# Nanobody swaps against a Gimesia KTSC domain-containing protein

The target is a KTSC domain-containing protein from Gimesia: MRFRVFRAFSRLFSRKRDIVNYLSVADGIDFQLRDGTVTPGFRWPDVTRIETYKIDLMVYDEVALRFSTSTGRYEILEGHAAFQDCFAELEQQFGLSPEWYFQVMEQAFETNHRVLYQKAGVGSN

The starting nanobody, numbered sequentially along the chain: QLQLVESGGGLVQAGGSMRLSCAASRNIINDLMGWHRQAPGKQRELVAKINGGTATSADSVKGRFTISRDNTKNTVYLQMNSLKVEDTAVYYCAAVDLKGAKAYWGQGTQVTVSS

A model of the two together, with the target as the first chain:
Amino acid sequence: MRFRVFRAFSRLFSRKRDIVNYLSVADGIDFQLRDGTVTPGFRWPDVTRIETYKIDLMVYDEVALRFSTSTGRYEILEGHAAFQDCFAELEQQFGLSPEWYFQVMEQAFETNHRVLYQKAGVGSN
Amino acid sequence: QLQLVESGGGLVQAGGSMRLSCAASRNIINDLMGWHRQAPGKQRELVAKINGGTATSADSVKGRFTISRDNTKNTVYLQMNSLKVEDTAVYYCAAVDLKGAKAYWGQGTQVTVSS
């Protein structure tokens, strides 16, 4: 049996490439994969950085939240199931007023990238 | 649960004025209210927002557009003056429920400014 590092690395690649939706759960976010399975995702205490920006999807734009964790970075879009729940979670877990949502839309010609949260002493990934 | 319905859009000549209205299905005392717009091929842009008694207009429309609200009528307004062709867009009313932590959008109203 090879070391845990190989198995963990393999699962990380699978989760990132196969994630098609994000689901809100009591203490974090679970992943919905392309094959329909729901697997544990990230939890709020593991988040080290939160960013927001707009994404141009050709016909329309979406607001995105990007969560940096020890296992990777995960982008939750307005169209994902968990997005609306993130307003409450960002306020509860990180003290962030939902005003960031209007702030990210202040200029039409820019992504309006903002760092909403950065855990002290942790560099950005 | 909040429904937002915009009205007052249409065709207006450059230099003209127009007032948009947004009727809310409940009181909006605890909501951050905003007007956004989206022109063809562009991203959504915040035009003006109001929280409590504090109203702010985006730099692109400062001095020309003013947001206001009447909490007794559950209605938000956008007064647009000195309209320019580049103000042509669909205008959306939006709310962020600061207590319930949810966002809501209206269906939009078209504003077309002709030269």
């Amino acid at each position: 049996m090879r070391f845990r590092v190989f198995r963990a690395f393999s699962r990380l690649f699978s989760r990132k490439r196969d994630i098609v939706n994000y689901l809100s759960v009591a203490d974090g976010i679970d992943f919905q994969l392309r094959d329909g399975t729901v697997t544990p995702g990230f939890r709020w205490p593991d988040v080290t950085r939160i960013e927001t920006y707009k994404i141009d999807l050709m016909v329309y734009d979406e607001v995105a939240l990007r969560f940096s964790t020890s296992t990777g970075r995960y982008e939750i879009l307005e169209g994902h199931a968990a997005f609306q729940d993130c307003f409450a979670e960002l306020e509860q877990q990180f003290g962030l007023s939902p005003e960031w949502y209007f702030q990210v839309m202040e200029q039409a010609f820019e992504t309006n990238h903002r760092v909403l949260y950065q855990k002290a002493g942790v560099g950005s990934n | 649960q909040l429904q937002l319905v915009e009205s007052g859009g249409g065709l207006v000549q450059a230099g003209g004025s127009m007032r948009l209205s947004c009727a809310a299905s409940r009181n909006i005392i605890n909501d951050l209210m905003g007007w956004h717009r989206q022109a063809p091929g562009k991203q959504r842009e915040l035009v003006a927002k109001i929280n409590g008694g504090t109203a702010t207009s985006a730099d692109s429309v400062k001095g020309r557009f003013t947001i206001s609200r009447d909490n007794t009528k559950n209605t938000v307004y956008l007064q647009m003056n000195s309209l320019k062709v580049e103000d042509t867009a669909v205008y959306y009313c939006a709310a962020v429920d600061l207590k319930g932590a949810k966002a809501y959008w209206g269906q939009g109203t078209q504003v077309t400014v002709s030269s």

All structures and binding changes here are computed predictions, not experimental observations.

## Leu32 to Ala, Ala103 to Leu

The binder's Leu32, in CDR1, touches target Glu99 and Phe102. Its Ala103, in CDR3, meets target Phe87 and Tyr101, with a backbone hydrogen bond to Gln84. With these swaps, predicted binding goes up, and this variant becomes the parent.

Both positions keep their partners. Leucine may fill the space beside the aromatic rings better, though neither swap is tested alone.

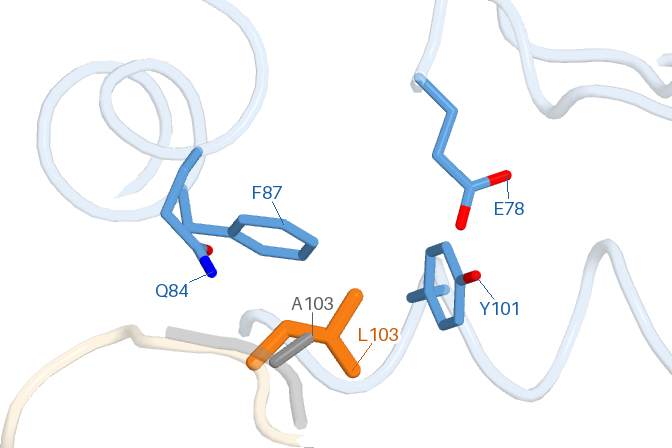
Ala103 to Leu (old side chain gray, new orange), with target Gln84, Phe87 and Tyr101 in blue. In every panel, a dashed line is a polar contact in that particular model; the description keeps to bonds found in a majority of the models.

## Ala32 to Met, Leu98 to Ala

Ala32 touches target Glu99 and Phe102, while CDR3's Leu98 rests on target Pro98 and Glu99. In this variant, modelled recognition is far poorer than in the parent.

Met32 reaches target Pro98, but binder Ala98 leaves it, and binder Asn51 loses its hydrogen bond to target Glu99. Both losses plausibly contribute.

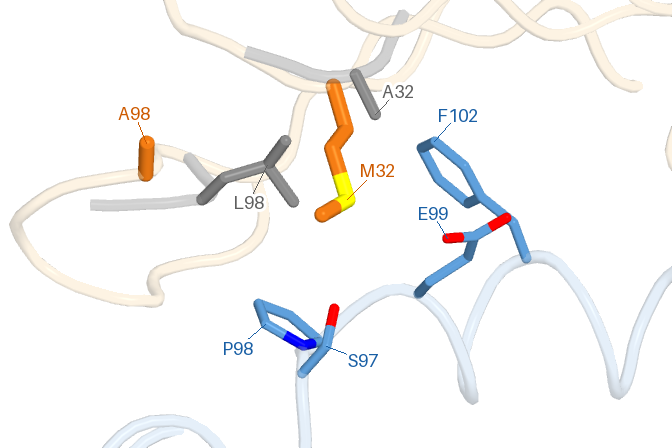
Ala32 to Met and Leu98 to Ala beside target Pro98, Glu99 and Phe102.

## Lys49 to Leu, Lys102 to Ser

CDR2's Lys49 lies against target Phe102 and forms a salt bridge with Glu106. CDR3's Lys102 grazes target Gln84 and Phe87. Relative to the parent, predicted binding deteriorates sharply.

No reliable pose emerges, so contacts cannot explain the drop.

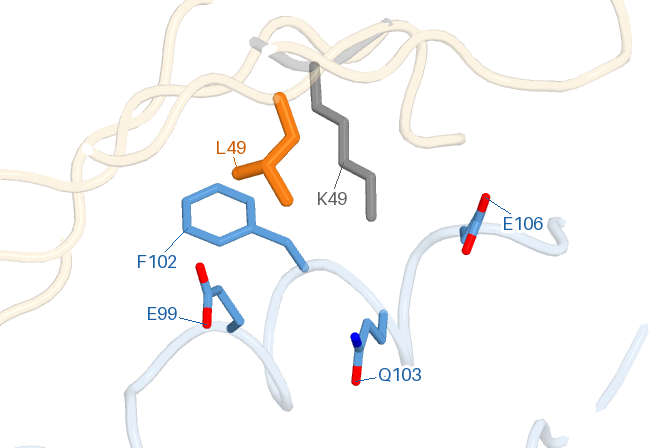
Lys49 to Leu near target Phe102 and Glu106.

## Ala32 to Tyr, Leu98 to Glu

Between them, the old residues cover target Pro98, Glu99 and Phe102. Should the binder carry both swaps, its affinity is expected to fall.

Tyr32 contacts target Pro98 and Phe102, but the binder's Asn51 hydrogen bond disappears again. Glu98 sits near target Glu91, probably trading hydrophobic contact for charge repulsion.

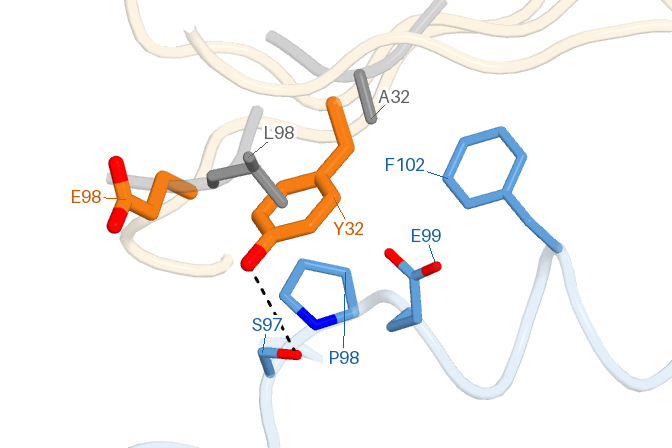
Ala32 to Tyr and Leu98 to Glu beside target Pro98, Glu99 and Phe102.

## Gly34 to Asn, Leu98 to Phe

CDR1's Gly34 just reaches target Phe102, and Leu98 sits against target Pro98 and Glu99. If I had to sum up the prediction, it'd be much worse.

The binder's placement is uncertain. Both residues grow, so crowding is a reasonable guess.

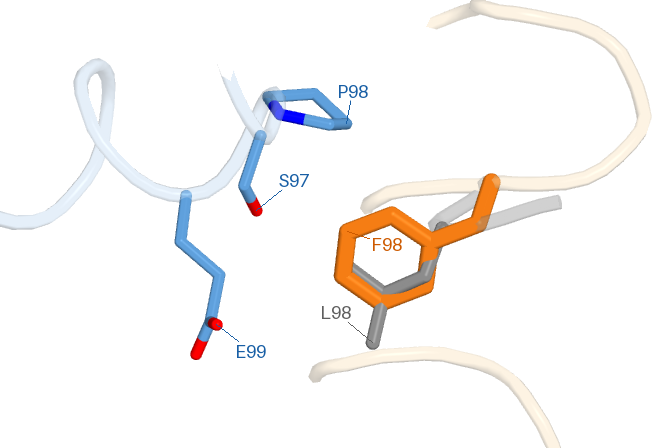
Leu98 to Phe, overlaid on the parent's pose, near target Pro98 and Glu99.

## Val96 to Tyr, Asp97 to Glu

In CDR3, Val96 contacts target Pro98 and Phe102, while binder Asp97 skims that proline. For this pair, computed binding goes down steeply.

There is no dependable pose to inspect, but tyrosine may be too large for valine's space.

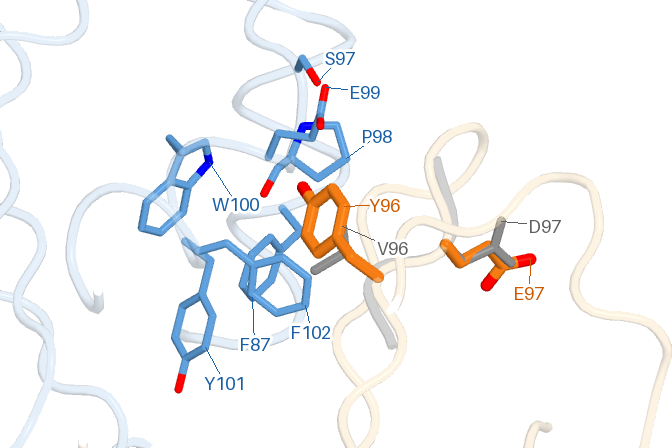
Val96 to Tyr and Asp97 to Glu, overlaid on the parent's pose, near target Pro98 and Phe102.

## Val96 to Tyr, Leu103 to Tyr

The same Val96 swap now accompanies a change at Leu103, which leans on target Phe87 and Tyr101. Predicted recognition is much poorer than in the parent.

Again the pose is unresolved. Tyr96 is the shared suspect, although it never appears alone.

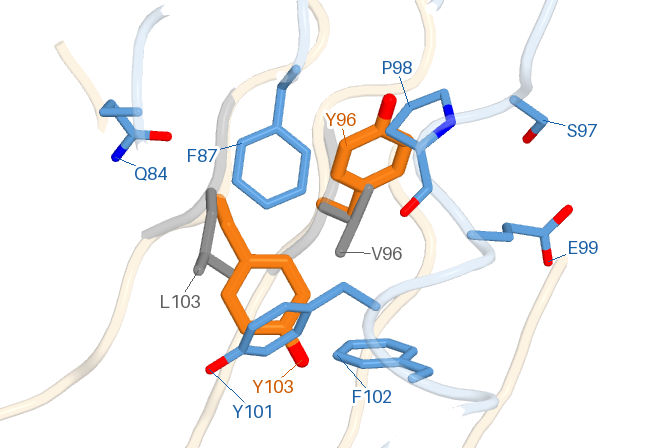
Val96 to Tyr and Leu103 to Tyr, overlaid on the parent's pose, with target Phe87, Pro98, Tyr101 and Phe102.

## Ala101 to Ser, Lys102 to Tyr

CDR3's Ala101 touches target Phe87 and Ala88, and binder Lys102 only brushes target Gln84 and Phe87. Modelled binding improves, making this the new parent.

Ser101 keeps alanine's contacts, Tyr102 settles against target Gln84, and framework Trp105 regains a hydrogen bond to target Tyr101 lost in the first variant. The new ring may offer a firmer surface than flexible lysine.

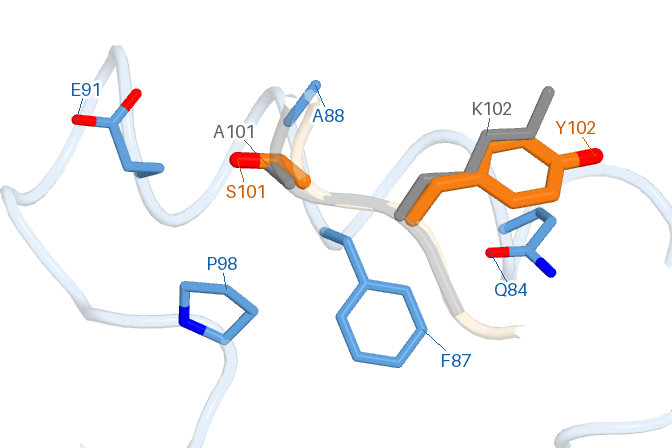
Ala101 to Ser and Lys102 to Tyr beside target Gln84, Phe87 and Ala88.

## Ala32 to Phe, Leu103 to Met

Here Ala32 contacts target Phe102, and Leu103 meets target Phe87 and Tyr101. Give the binder these swaps and its expected affinity falls a long way.

Without a trustworthy pose, the cause stays open, though Met and Tyr at binder position 32 also accompany losses.

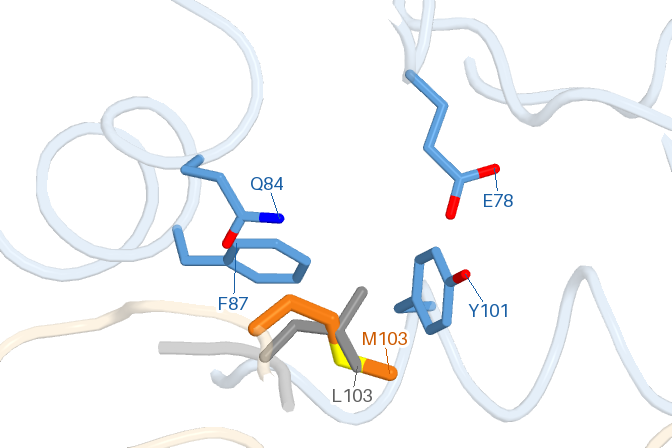
Leu103 to Met near target Gln84, Phe87 and Tyr101.

## Val96 to Ile, Gly100 to Ile

Val96 rests on target Pro98 and Phe102, while CDR3's Gly100 has no consistent partner. In a word, the prediction is better, and both swaps carry forward.

Ile96 keeps valine's partners, Ile100 grazes target Ala88, and binder Ser101 now reaches target Pro98. A snugger fit or a less flexible loop could explain the gain.

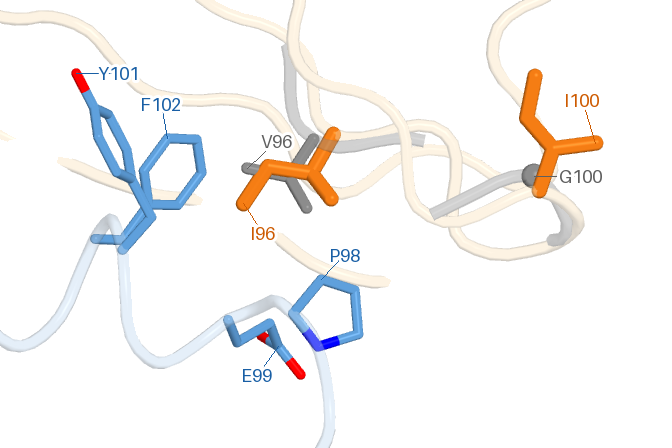
Val96 to Ile and Gly100 to Ile, with target Pro98 and Phe102.

## Gly34 to Ser, Ser101 to Ile

Gly34 skims target Phe102. In this parent, Ser101 touches target Phe87, Ala88 and Pro98 and hydrogen-bonds to Glu91. With both swapped, predicted binding goes down.

Ser34 presses on target Phe102, and Ile101 contacts all of serine's partners but cannot make its hydrogen bond. That may be the cost, along with binder His36 losing target Phe102.

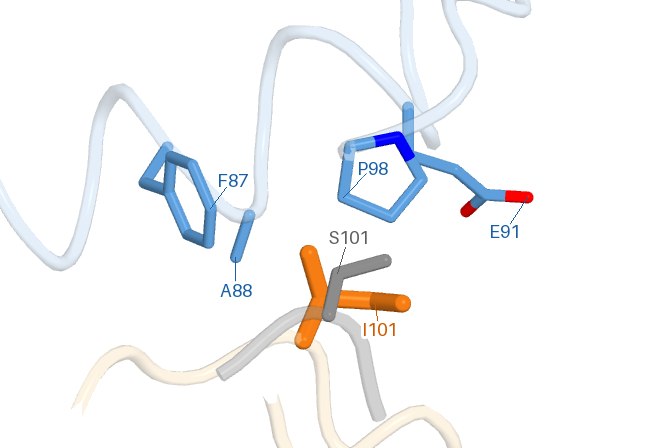
Ser101 to Ile among target Phe87, Ala88, Glu91 and Pro98.

## Ala32 to Leu, Thr56 to Ser

Ala32 now touches target Glu99, and CDR2's Thr56 makes no lasting contact. Modelled recognition roughly equals that of the parent, which stays.

Leu32 adds contact with target Phe102, while Ser56 remains uninvolved. Restoring leucine at no apparent cost hints that the first gain owes more to binder Leu103.

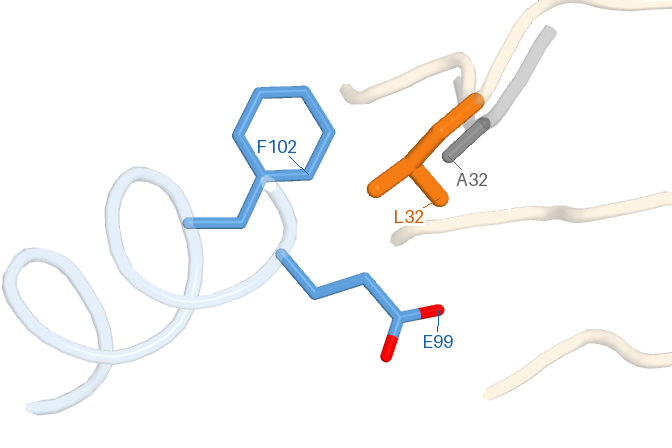
Ala32 to Leu beside target Glu99 and Phe102.

## Ile96 to Leu, Ile100 to Val

Ile96 lies on target Pro98 and Phe102, and binder Ile100 brushes target Ala88. Computed binding is essentially unchanged, so neither swap is kept.

Leu96 additionally reaches target Glu99, and Val100 retains the glancing contact. Similar aliphatic side chains seem interchangeable here.

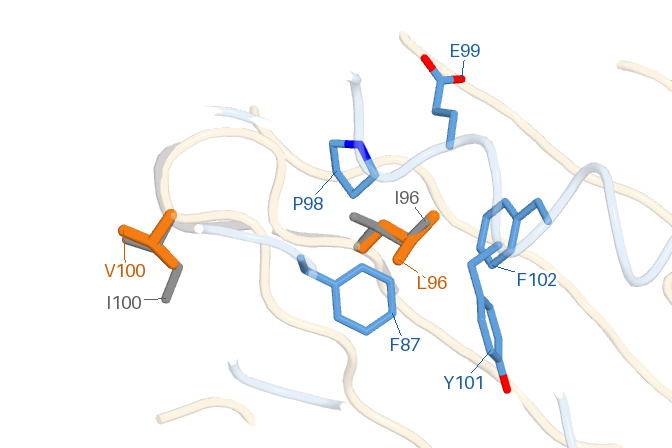
Ile96 to Leu and Ile100 to Val, with target Pro98, Glu99 and Phe102.

## Met33 to Asn, Ser101 to Phe

CDR1's Met33 hardly reaches target Phe102, while Ser101 hydrogen-bonds to target Glu91. Should the binder carry this pair, its predicted affinity falls.

Asn33 stays peripheral. Phe101, like isoleucine earlier, keeps serine's neighbours without the hydrogen bond, suggesting that a small hydroxyl suits this spot better than hydrophobic bulk.

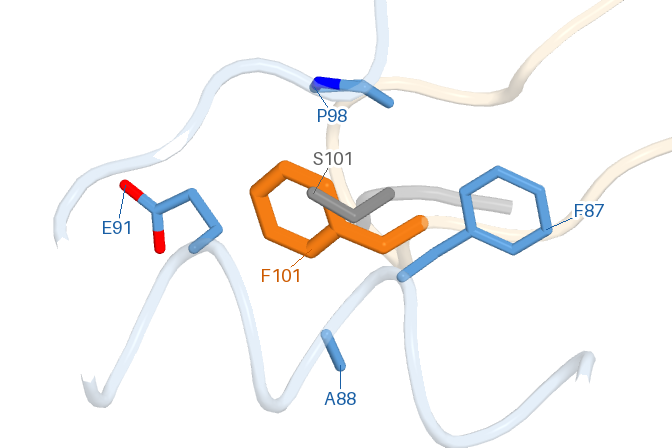
Ser101 to Phe among target Phe87, Ala88, Glu91 and Pro98.

## Ala58 to Tyr, Leu103 to Phe

CDR2's Ala58 grazes target Glu106, and Leu103 rests on target Phe87 and Tyr101. My one-word summary of the prediction is neutral, and the parent stays.

Tyr58 lies against target Glu106, and Phe103 extends its packing to target Phe83 and Gln84. Perhaps offsetting this, binder Lys49 loses its salt bridge and framework Arg44 its hydrogen bond to target Tyr101.

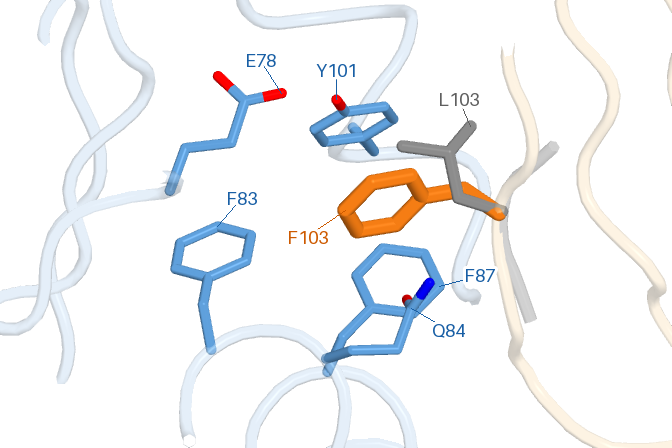
Leu103 to Phe beside target Phe83, Gln84, Phe87 and Tyr101.

## Lys49 to Leu, Leu103 to Phe

The same Leu103 swap now comes with replacement of Lys49, which contacts target Phe102 and pairs with Glu106. Predicted binding goes down sharply.

Phe103 sits as before. Leu49 still touches target Phe102 but cannot form a salt bridge, and framework Leu46 loses its packing against target Met105. The comparison points toward the lysine swap, though not simply the bridge, which the previous variant also loses.

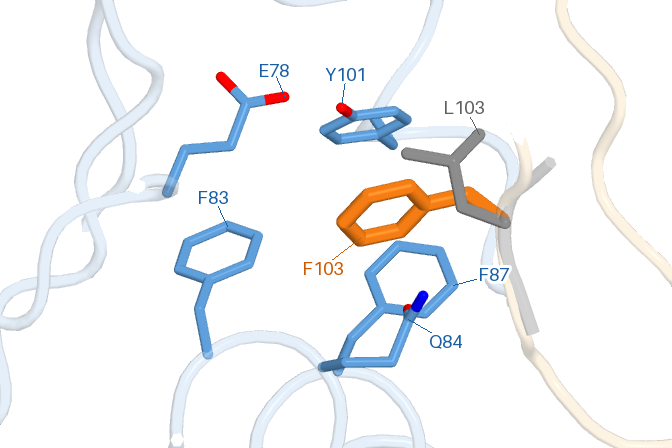
Leu103 to Phe, with target Phe83, Phe87 and Tyr101.

## Gly34 to Ile, Lys49 to Asn

Both old residues border target Phe102, and Lys49 also pairs with target Glu106. In this variant, computed recognition is far poorer than in the parent.

No convincing pose results. Crowding at binder position 34 and the lost positive charge are both candidates.

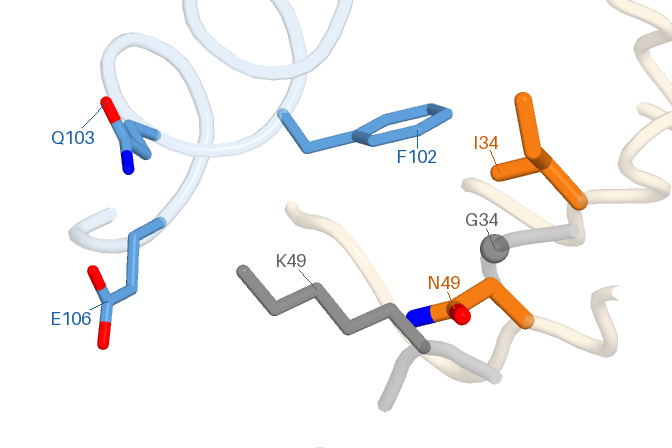
Gly34 to Ile and Lys49 to Asn near target Phe102, Gln103 and Glu106.

## Gly34 to Gln, Leu103 to Thr

Gly34 lightly touches target Phe102, while Leu103 covers target Phe87 and Tyr101. Relative to the parent, predicted binding deteriorates badly.

The binder adopts another pose, with Gln34 hydrogen-bonding to the backbone of target Gly36 and Val38, and binder Thr103 meeting target Ser24, Val25 and Val38. The swaps probably disrupt the original fit.

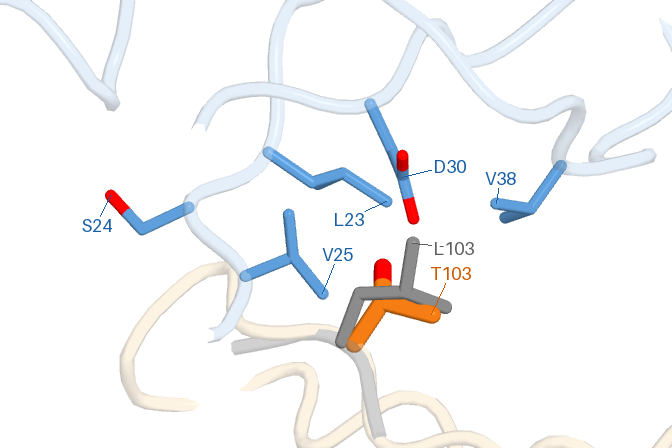
Leu103 to Thr, with the parent overlaid on the new pose, near target Ser24, Val25 and Val38.

## What the predictions favor

The best design carries Leu32 to Ala, Val96 to Ile, Gly100 to Ile, Ala101 to Ser, Lys102 to Tyr and Ala103 to Leu. Its interface is confidently modelled, and its predicted binding is far better than the starting nanobody's.

Its sequence: QLQLVESGGGLVQAGGSMRLSCAASRNIINDAMGWHRQAPGKQRELVAKINGGTATSADSVKGRFTISRDNTKNTVYLQMNSLKVEDTAVYYCAAIDLKISYLYWGQGTQVTVSS

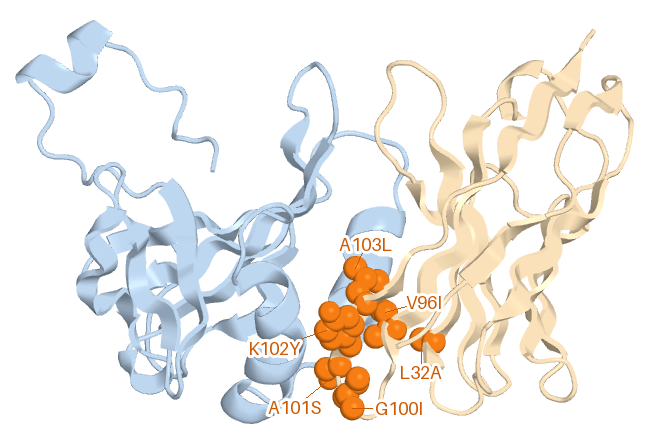
The final complex, target pale blue and binder pale orange, with changed side chains as orange spheres.

The predictions favor medium-sized aliphatic residues against the target's hydrophobic helical surface: Ile or Leu at binder position 96 for target Pro98 and Phe102, Leu at 98 for that same proline, and Leu at 103 for target Phe87 and Tyr101, where Phe can also be tolerated. Binder Tyr102 and Ile or Val at 100 suit the edge.

They also favor polar partners for the target's acids: binder Lys49, Asn51 and Ser101 for target Glu106, Glu99 and Glu91, respectively. Framework contacts go untested, including Arg44's salt bridges to target Asp61 and Glu78, and the packing of binder His36 and Leu46 on target Phe102 and Met105.

On the binder, the predictions discourage replacing Lys49 or Leu98, enlarging Gly34, aromatics at 32, tyrosine at 96 and bulky hydrophobes at 101. Because every variant pairs two swaps, these single-position preferences remain inferences.